A tryptophan on a loop, flanked by a phenylalanine from near the start of the chain and by several charged side chains, marked the binding site on this target, an N-acetyltransferase domain-containing protein from Novosphingobium. The starting design was a 65-residue helical minibinder. Every structure and binding effect described here was computed, not measured.

Target sequence: MFIRSERLFLRPAWPEDRAELHDLTHDEAIAHDWTVMPQALRHPRFVITRPDLHGAEGGAPMIGTVGFTDCDRADCGGPDSQGDAELGIWIASGHRSRGYATEAARAALTLARTLGHCRVLASQFVDSPASARVLSRLGFIPAGPARLRHSAAQGRFGMVVPHALVLCPPVSGPADPADPAMLRRAA

Starting binder sequence: MTAFERDQLNFMRLTARKLVKEEGKTKKEAYQIVKERVESDFGMNSEKEVESQKNLLKILKKEFS

Predicted structure:
């Protein structure tokens, strides 16, 4: 799957990208997990490029990753999170603070909605204020207390606050108290 | 050709080159691998995107035939 945003190109991570991803991220788990084929149809994984930039070989350089992994068991959400996708976003340090994480994630979330995801999870590492701001801009709401875990989507270990985003269209009419309560309960 | 189409074509080229140089594929095998990967997603793309990708595959085929 290939996705275009305002400034960014989201392209598949293929097995031939693994060495470059490893060098970029310094994270073997991300490099391996992002490049495994075949990719799950409902959990796409992207390399982010900016087509206006030129690398040494004439292609746009990798500037980050964005994608989805399975939320296995209760590790990334709560007891009711099994089968949900977890969003992972990573931008290379030379490219941060330019709105790329938010732009890439919005494009990926639009695809997730098209693929039939009604709910997407994310892990906010408590020592990362930038990740908290990105998740807030995307409309994610805290979904439980901070806890220690390894995030397969982020490829690291630490204290995280689980977050959730509901992607389903609102129910017809505002009269269903469960829909507004669901959004507020995720806070 | 847009900047996005050029970036996509260059990604496809670099992948095919790696398959030949690093994985021992023939040029025809490398093209076929890239073609199958791009085509596996056609059902998820708009008709305009599919048409663009088909044109890029024609270019790649000529380079790797």
């Amino acid at each position: 799957m290939f996705i275009r945003s305002e400034r960014l190109f989201l392209r598949p991570a293929w097995p031939e990208d693994r060495a470059e991803l490893h060098d970029l991220t310094h994270d073997e788990a991300i490099a391996h997990d992002w490049t495994v084929m075949p990719q799950a149809l409902r959990h796409p994984r992207f390399v982010i490029t900016r087509p206006d930039l030129h690398g040494a070989e004439g292609g746009a350089p990798m500037i980050g990753t964005v994608g989805f992994t399975d939320c296995d068991r209760a590790d990334c959400g709560g007891p009711d999170s099994q089968g949900d996708a977890e969003l992972g976003i990573w931008i290379a340090s030379g490219h941060r603070s330019r709105g790329y994480a938010t732009e890439a994630a919005r494009a990926a979330l639009t695809l997730a909605r098209t693929l039939g995801h009604c709910r997407v999870l994310a892990s906010q590492f408590v020592d990362s204020p930038a990740s908290a701001r990105v998740l807030s801009r995307l409309g994610f709401i805290p979904a439980g207390p901070a806890r220690l875990r390894h995030s397969a989507a982020q490829g690291r270990f630490g204290m995280v606050v689980p977050h959730a985003l509901v992607l389903c269209p609102p129910v017809s009419g505002p009269a269903d108290p469960a829909d507004p309560a669901m959004l507020r309960r995720a806070a | 050709m847009t900047a996005f189409e050029r970036d996509q074509l260059n990604f496809m080229r670099l992948t095919a080159r790696k398959l030949v140089k690093e994985e021992g594929k023939t040029k025809k095998e490398a093209y076929q691998i890239v073609k199958e990967r791009v085509e596996s997603d056609f059902g998820m793309n708009s008709e305009k995107e599919v048409e663009s990708q088909k044109n890029l595959l024609k270019i790649l085929k000529k380079e790797f035939s």

Each mutant was made from the best design so far, called the template, and compared with it. All substitutions were in the binder.

## Mutant 1: position 11

The predicted verdict on Phe11→Asp was a loss. Phe11, in the first helix, had packed against the target's Phe2, Arg11 and Trp14. Aspartate formed a salt bridge with that arginine and touched target Phe9, but gave up both original aromatic partners, and the binder shifted. The charge pair apparently could not replace a large nonpolar surface.

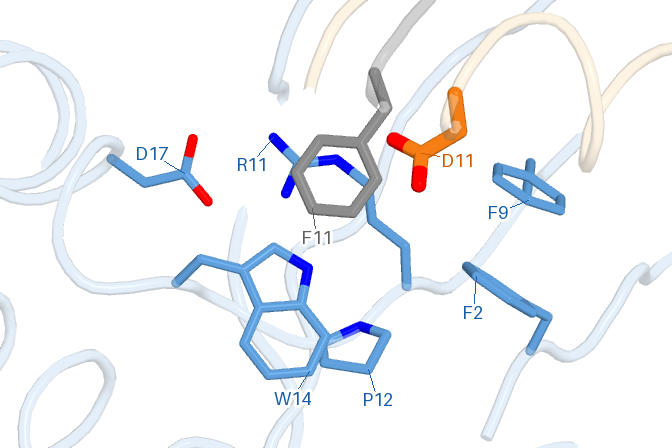
Phe11→Asp near target Phe2, Arg11 and Trp14, with the old side chain in gray, the new one in orange and target residues in blue. Each close-up shows one of several predicted models, with close polar atoms joined by dashes; the text counts only contacts that most of the models share.

## Mutant 2: positions 4, 11 and 53

Phe4→Arg + Phe11→Ala + Gln53→Phe greatly weakened the predicted interaction. Binder Phe4 had rested against the target's Arg4, Leu8, Phe9 and Pro51, whereas its replacement only hydrogen-bonded to the backbone of target Phe2. Ala11 kept just target Arg11. The new Phe53, in the third helix, packed on target Phe2, but the binder moved, probably because two anchoring rings were gone.

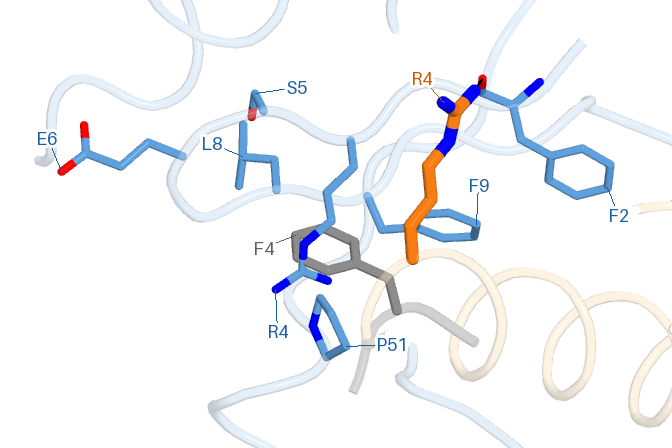
Phe4→Arg near target Phe2, Arg4, Phe9 and Pro51.

## Mutant 3: positions 19 and 38

Predicted binding by Leu19→Tyr + Val38→Trp trailed far behind the template's. Leu19 had touched target Glu16, and Val38, in the second helix, had sat against target Phe2 and Trp14. The mutant could not be placed reliably on the target. Either larger side chain may have crowded the interface.

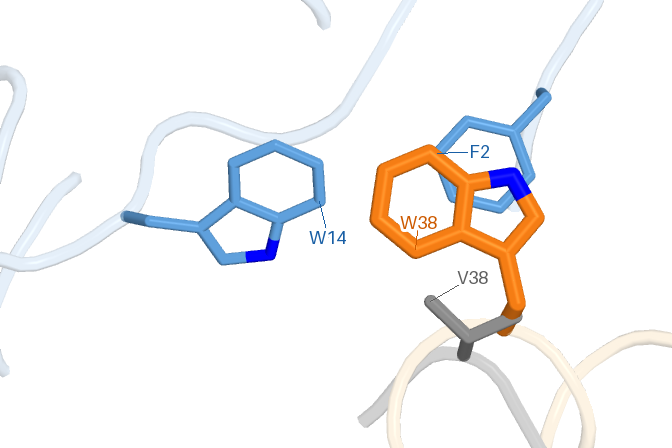
Val38→Trp beside target Phe2 and Trp14.

## Mutant 4: position 19

Leu19→Arg sharply decreased the predicted affinity. An arginine next to target Glu16 might seem to promise a salt bridge, yet no dependable binding arrangement emerged. Taken with the tyrosine mutant, this suggested that position 19 suited a compact nonpolar side chain.

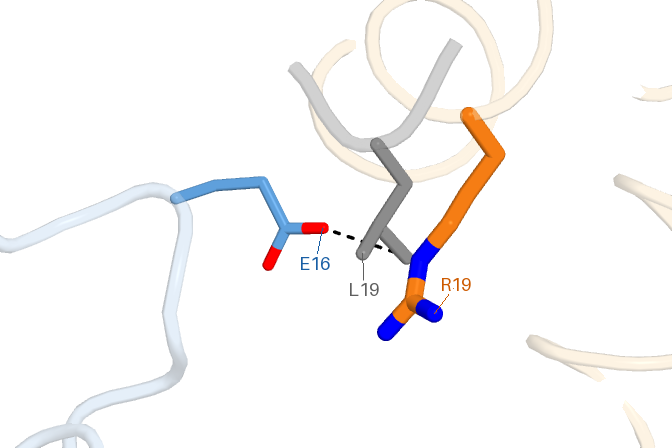
Leu19→Arg beside target Glu16.

## Mutant 5: positions 5 and 37

One would expect Glu5→Asp + Arg37→Phe to bind much more weakly than the template. Asp5 gained a salt bridge with target Arg4, which Glu5 had only grazed. Arg37, in the second helix, had lain against the target's Trp14 and Met37 while pairing with its Glu16. Phenylalanine contacted target Phe2 and Pro12 instead. Losing the arginine's contacts was the likelier cause, though the substitutions came together.

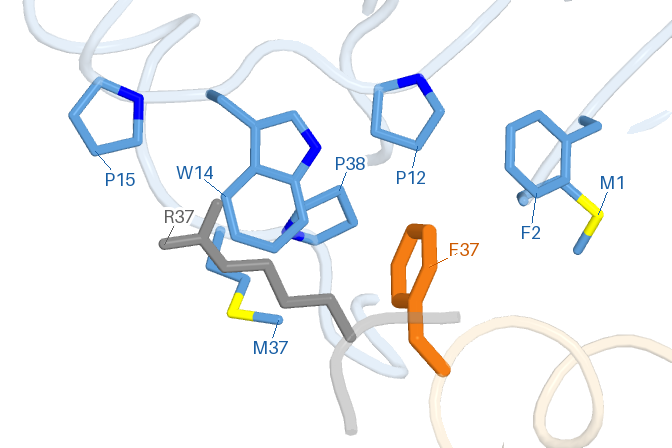
Arg37→Phe among target Phe2, Pro12, Trp14 and Met37.

## Mutant 6: position 14

For Leu14→Ser, the computed verdict was a gain, and this mutant became the template. Leucine had packed against target Glu57, while serine made no lasting contact. Elsewhere, binder Ala3 and Asp7 gained packing on target Pro51 and Ala60, respectively, and binder Glu49 lost its salt bridge to target Arg4. These contacts did not clearly explain the gain, although a small polar residue may have been a better neighbor for an acidic side chain.

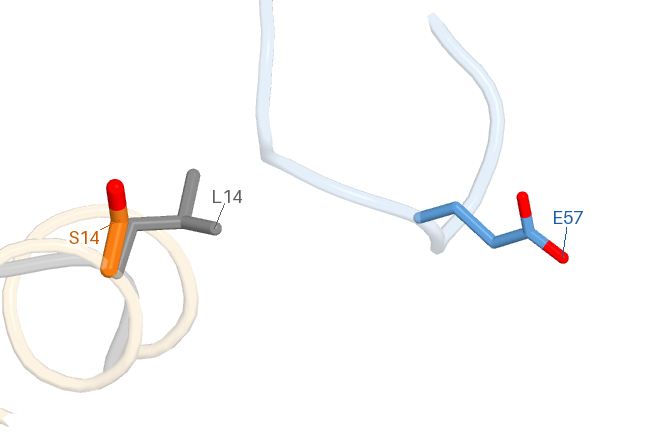
Leu14→Ser beside target Glu57.

## Mutant 7: positions 4 and 5

Phe4→Ile + Glu5→Asp weakened the modelled interaction. Isoleucine still reached the target's Arg4, Phe9 and Pro51, but not Arg7 and Leu8, which phenylalanine had touched in this template. Asp5 again paired with target Arg4. The smaller side chain at position 4 may have cost more than the salt bridge returned.

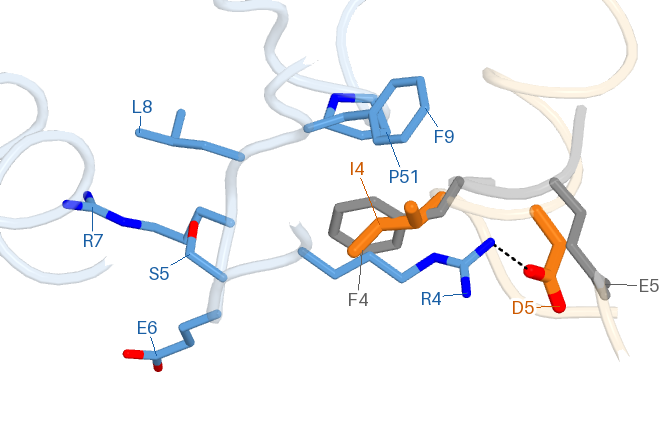
Phe4→Ile + Glu5→Asp near target Arg4, Leu8, Phe9 and Pro51.

## Mutant 8: position 10

Predicted binding by Asn10→Thr resembled that of the template, which was kept. Asparagine had rested on target Gly59, and threonine touched both Gly58 and Gly59 in the same loop. Glycines offer little besides backbone, which may be why the extra contact mattered so little.

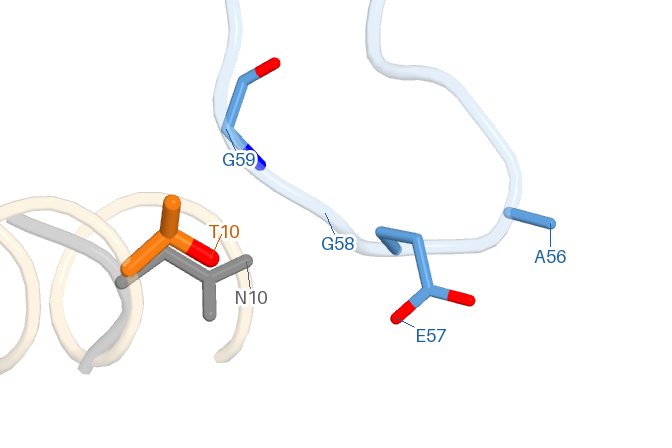
Asn10→Thr beside target Gly58 and Gly59.

## Mutant 9: position 37

Arg37→Ile greatly lowered the computed affinity, leaving no trustworthy model of the complex. This time the arginine was replaced alone. Its long chain had lain against target Trp14 while its charged tip reached target Glu16, a double role that a short, uncharged side chain presumably could not fill.

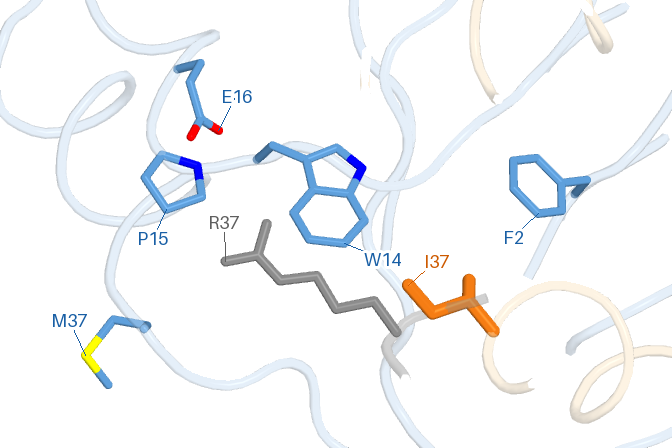
Arg37→Ile near target Trp14, Glu16 and Met37.

## Mutant 10: positions 8 and 53

Gln8→Gly + Gln53→Tyr would be expected to bind less tightly than the template. Gln8 had packed on target Phe2 and Phe9, whereas glycine scarcely reached Phe9. Tyr53 made firmer contact with target Phe2 than glutamine had. The lost packing, or glycine's tendency to destabilize a helix, may have outweighed that addition.

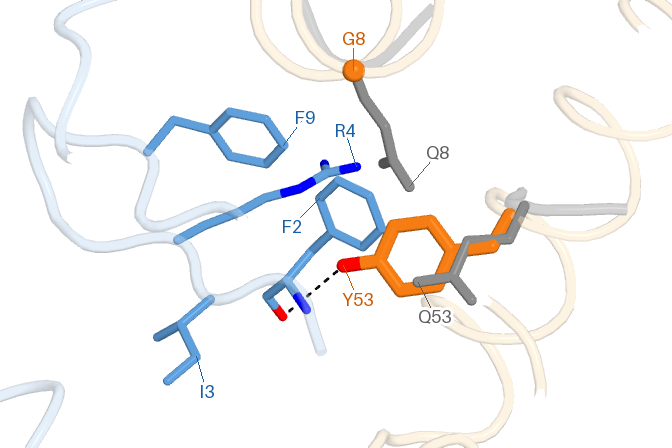
Gln8→Gly + Gln53→Tyr near target Phe2 and Phe9.

## Mutant 11: positions 5, 11 and 18

The predicted verdict on Glu5→Asp + Phe11→Gly + Lys18→Arg was a heavy loss, and the binder's placement was uncertain. Lys18 had packed on target Glu16 and hydrogen-bonded to its backbone, while Glu5 had made little contact. Removing the Phe11 ring was the most plausible cause, given the aspartate mutant, but the other substitutions could have contributed.

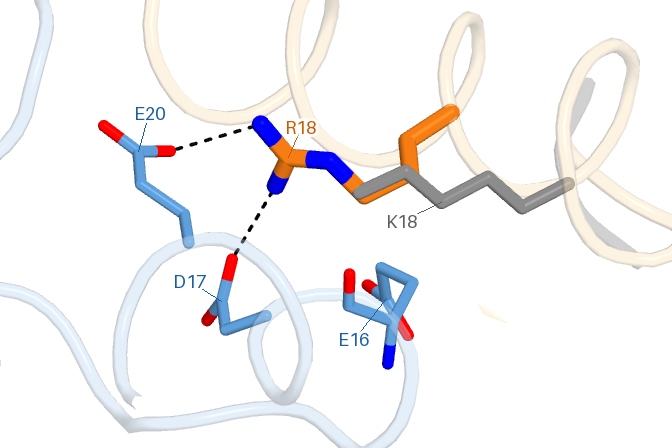
Lys18→Arg near target Glu16, Asp17 and Glu20.

## Mutant 12: positions 8, 11 and 37

Gln8→Ala + Phe11→Met + Arg37→Lys strongly weakened the computed interaction. Ala8 and Met11 kept their predecessors' partners, and Lys37 kept target Trp14 and the salt bridge to Glu16, losing only target Met37. Yet the binder shifted, its Ala3 and Phe4 left target Pro51, and its Glu22 approached the like charge of target Glu57. Touching the same residues apparently did not ensure the same fit. The flat groups of phenylalanine and arginine may have mattered.

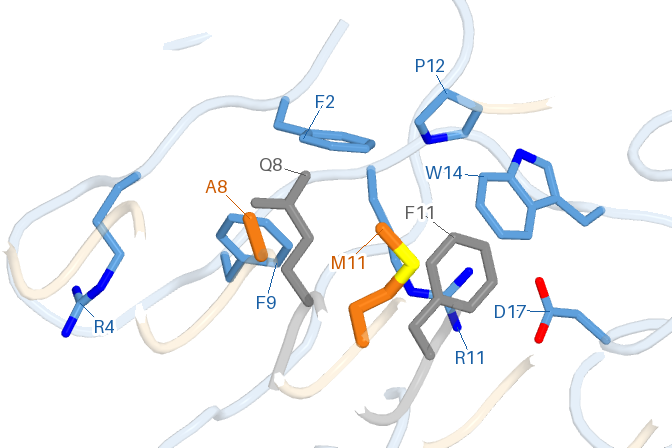
Phe11→Met + Gln8→Ala near target Phe2, Phe9, Arg11 and Trp14.

## Mutant 13: positions 10 and 12

Predicted binding by Asn10→His + Met12→Phe surpassed that of the template, and both substitutions were carried forward. His10 touched target Gly58 as well as Gly59. Met12 had made no consistent contact, but Phe12 packed against target Phe2 and Trp14, while binder Val38 lost contact with Phe2. Since threonine had reached the same glycines without benefit, the new phenylalanine was the likelier contributor, though it was not tested alone.

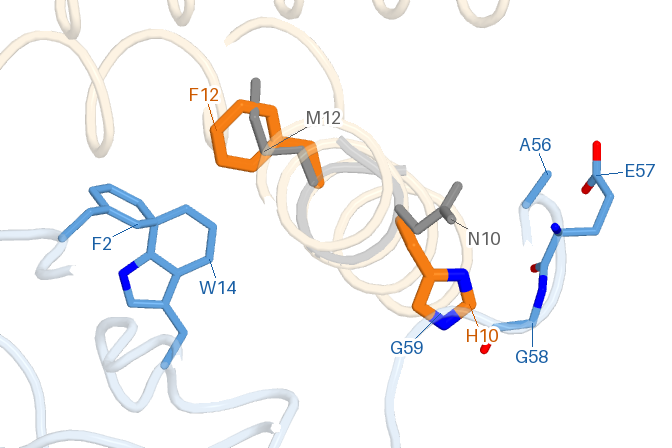
Asn10→His + Met12→Phe near target Phe2, Trp14, Gly58 and Gly59.

## Mutant 14: position 23

Glu23→Gly left the predicted affinity about the same, and the template stood. Neither residue at this first-helix position held any contact with the target, so there was presumably little to gain or lose.

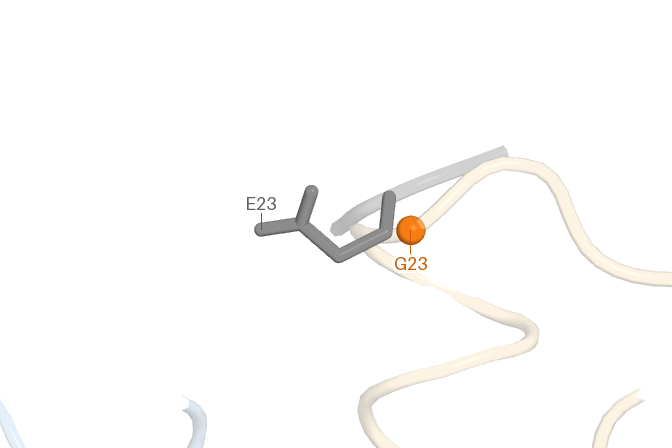
Glu23→Gly, with no target residue close enough to be drawn.

## Mutant 15: positions 10, 19 and 23

One would expect His10→Asn + Leu19→Ile + Glu23→Gly to bind more tightly than the template, and all three were kept. The restored Asn10 hydrogen-bonded to the backbone of target Gly58, Ile19 packed on target Glu16 as leucine had, and Gly23 remained out of contact. The binder shifted: its Phe4 traded target Leu8 and Pro51 for Phe2 and Ile3, and its Asp7 formed a salt bridge with target Arg4. Glu23→Gly had been neutral alone, which pointed toward the other two substitutions without separating them.

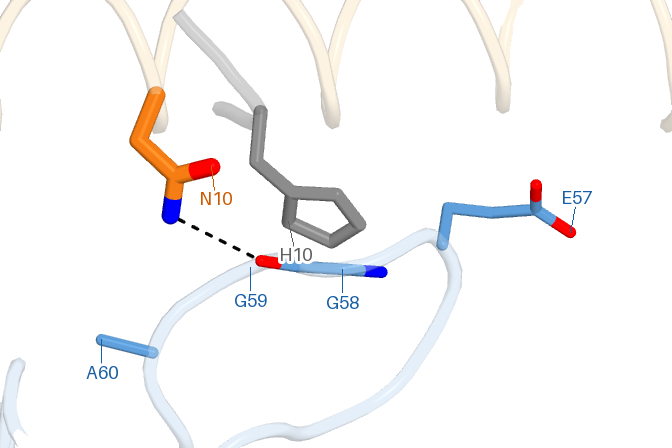
His10→Asn beside target Glu57, Gly58 and Gly59.

## The best design

That last mutant was the best overall, with a confidently modelled interface and far better predicted binding than the start. It carried Met12→Phe + Leu14→Ser + Leu19→Ile + Glu23→Gly. In its final position, binder Ser14, Arg17, Lys18 and Lys21 all contacted target Glu57.

Final binder sequence: MTAFERDQLNFFRSTARKIVKEGGKTKKEAYQIVKERVESDFGMNSEKEVESQKNLLKILKKEFS

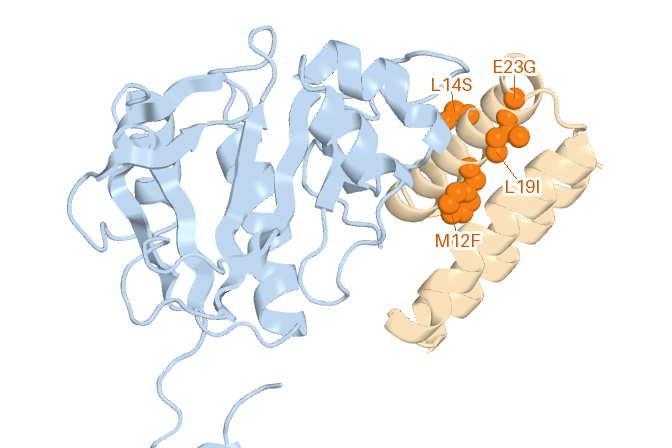
The final complex, with the target in pale blue, the binder in pale orange and side chains that differ from the start as orange spheres.

## What the target wanted

The predictions favored aromatic packing around the target's Phe2, Phe9 and Trp14, supplied by phenylalanines at binder positions 4, 11 and 12 and supported by Gln8. The clearest single-substitution evidence was for keeping Phe11 and for keeping Arg37, which both lay against target Trp14 and paired with target Glu16. Toward the edge, they favored a small polar residue at position 14, a compact nonpolar one at 19 and, less certainly, asparagine at 10 beside the target's glycine loop.

They disfavored shrinking or charging the aromatic anchors, replacing Arg37, placing glycine at position 8 or 11, and putting long or bulky side chains at 19 or possibly 38, although several of these substitutions were seen only in combination. A new salt bridge did not rescue predicted binding in mutants that gave up central packing.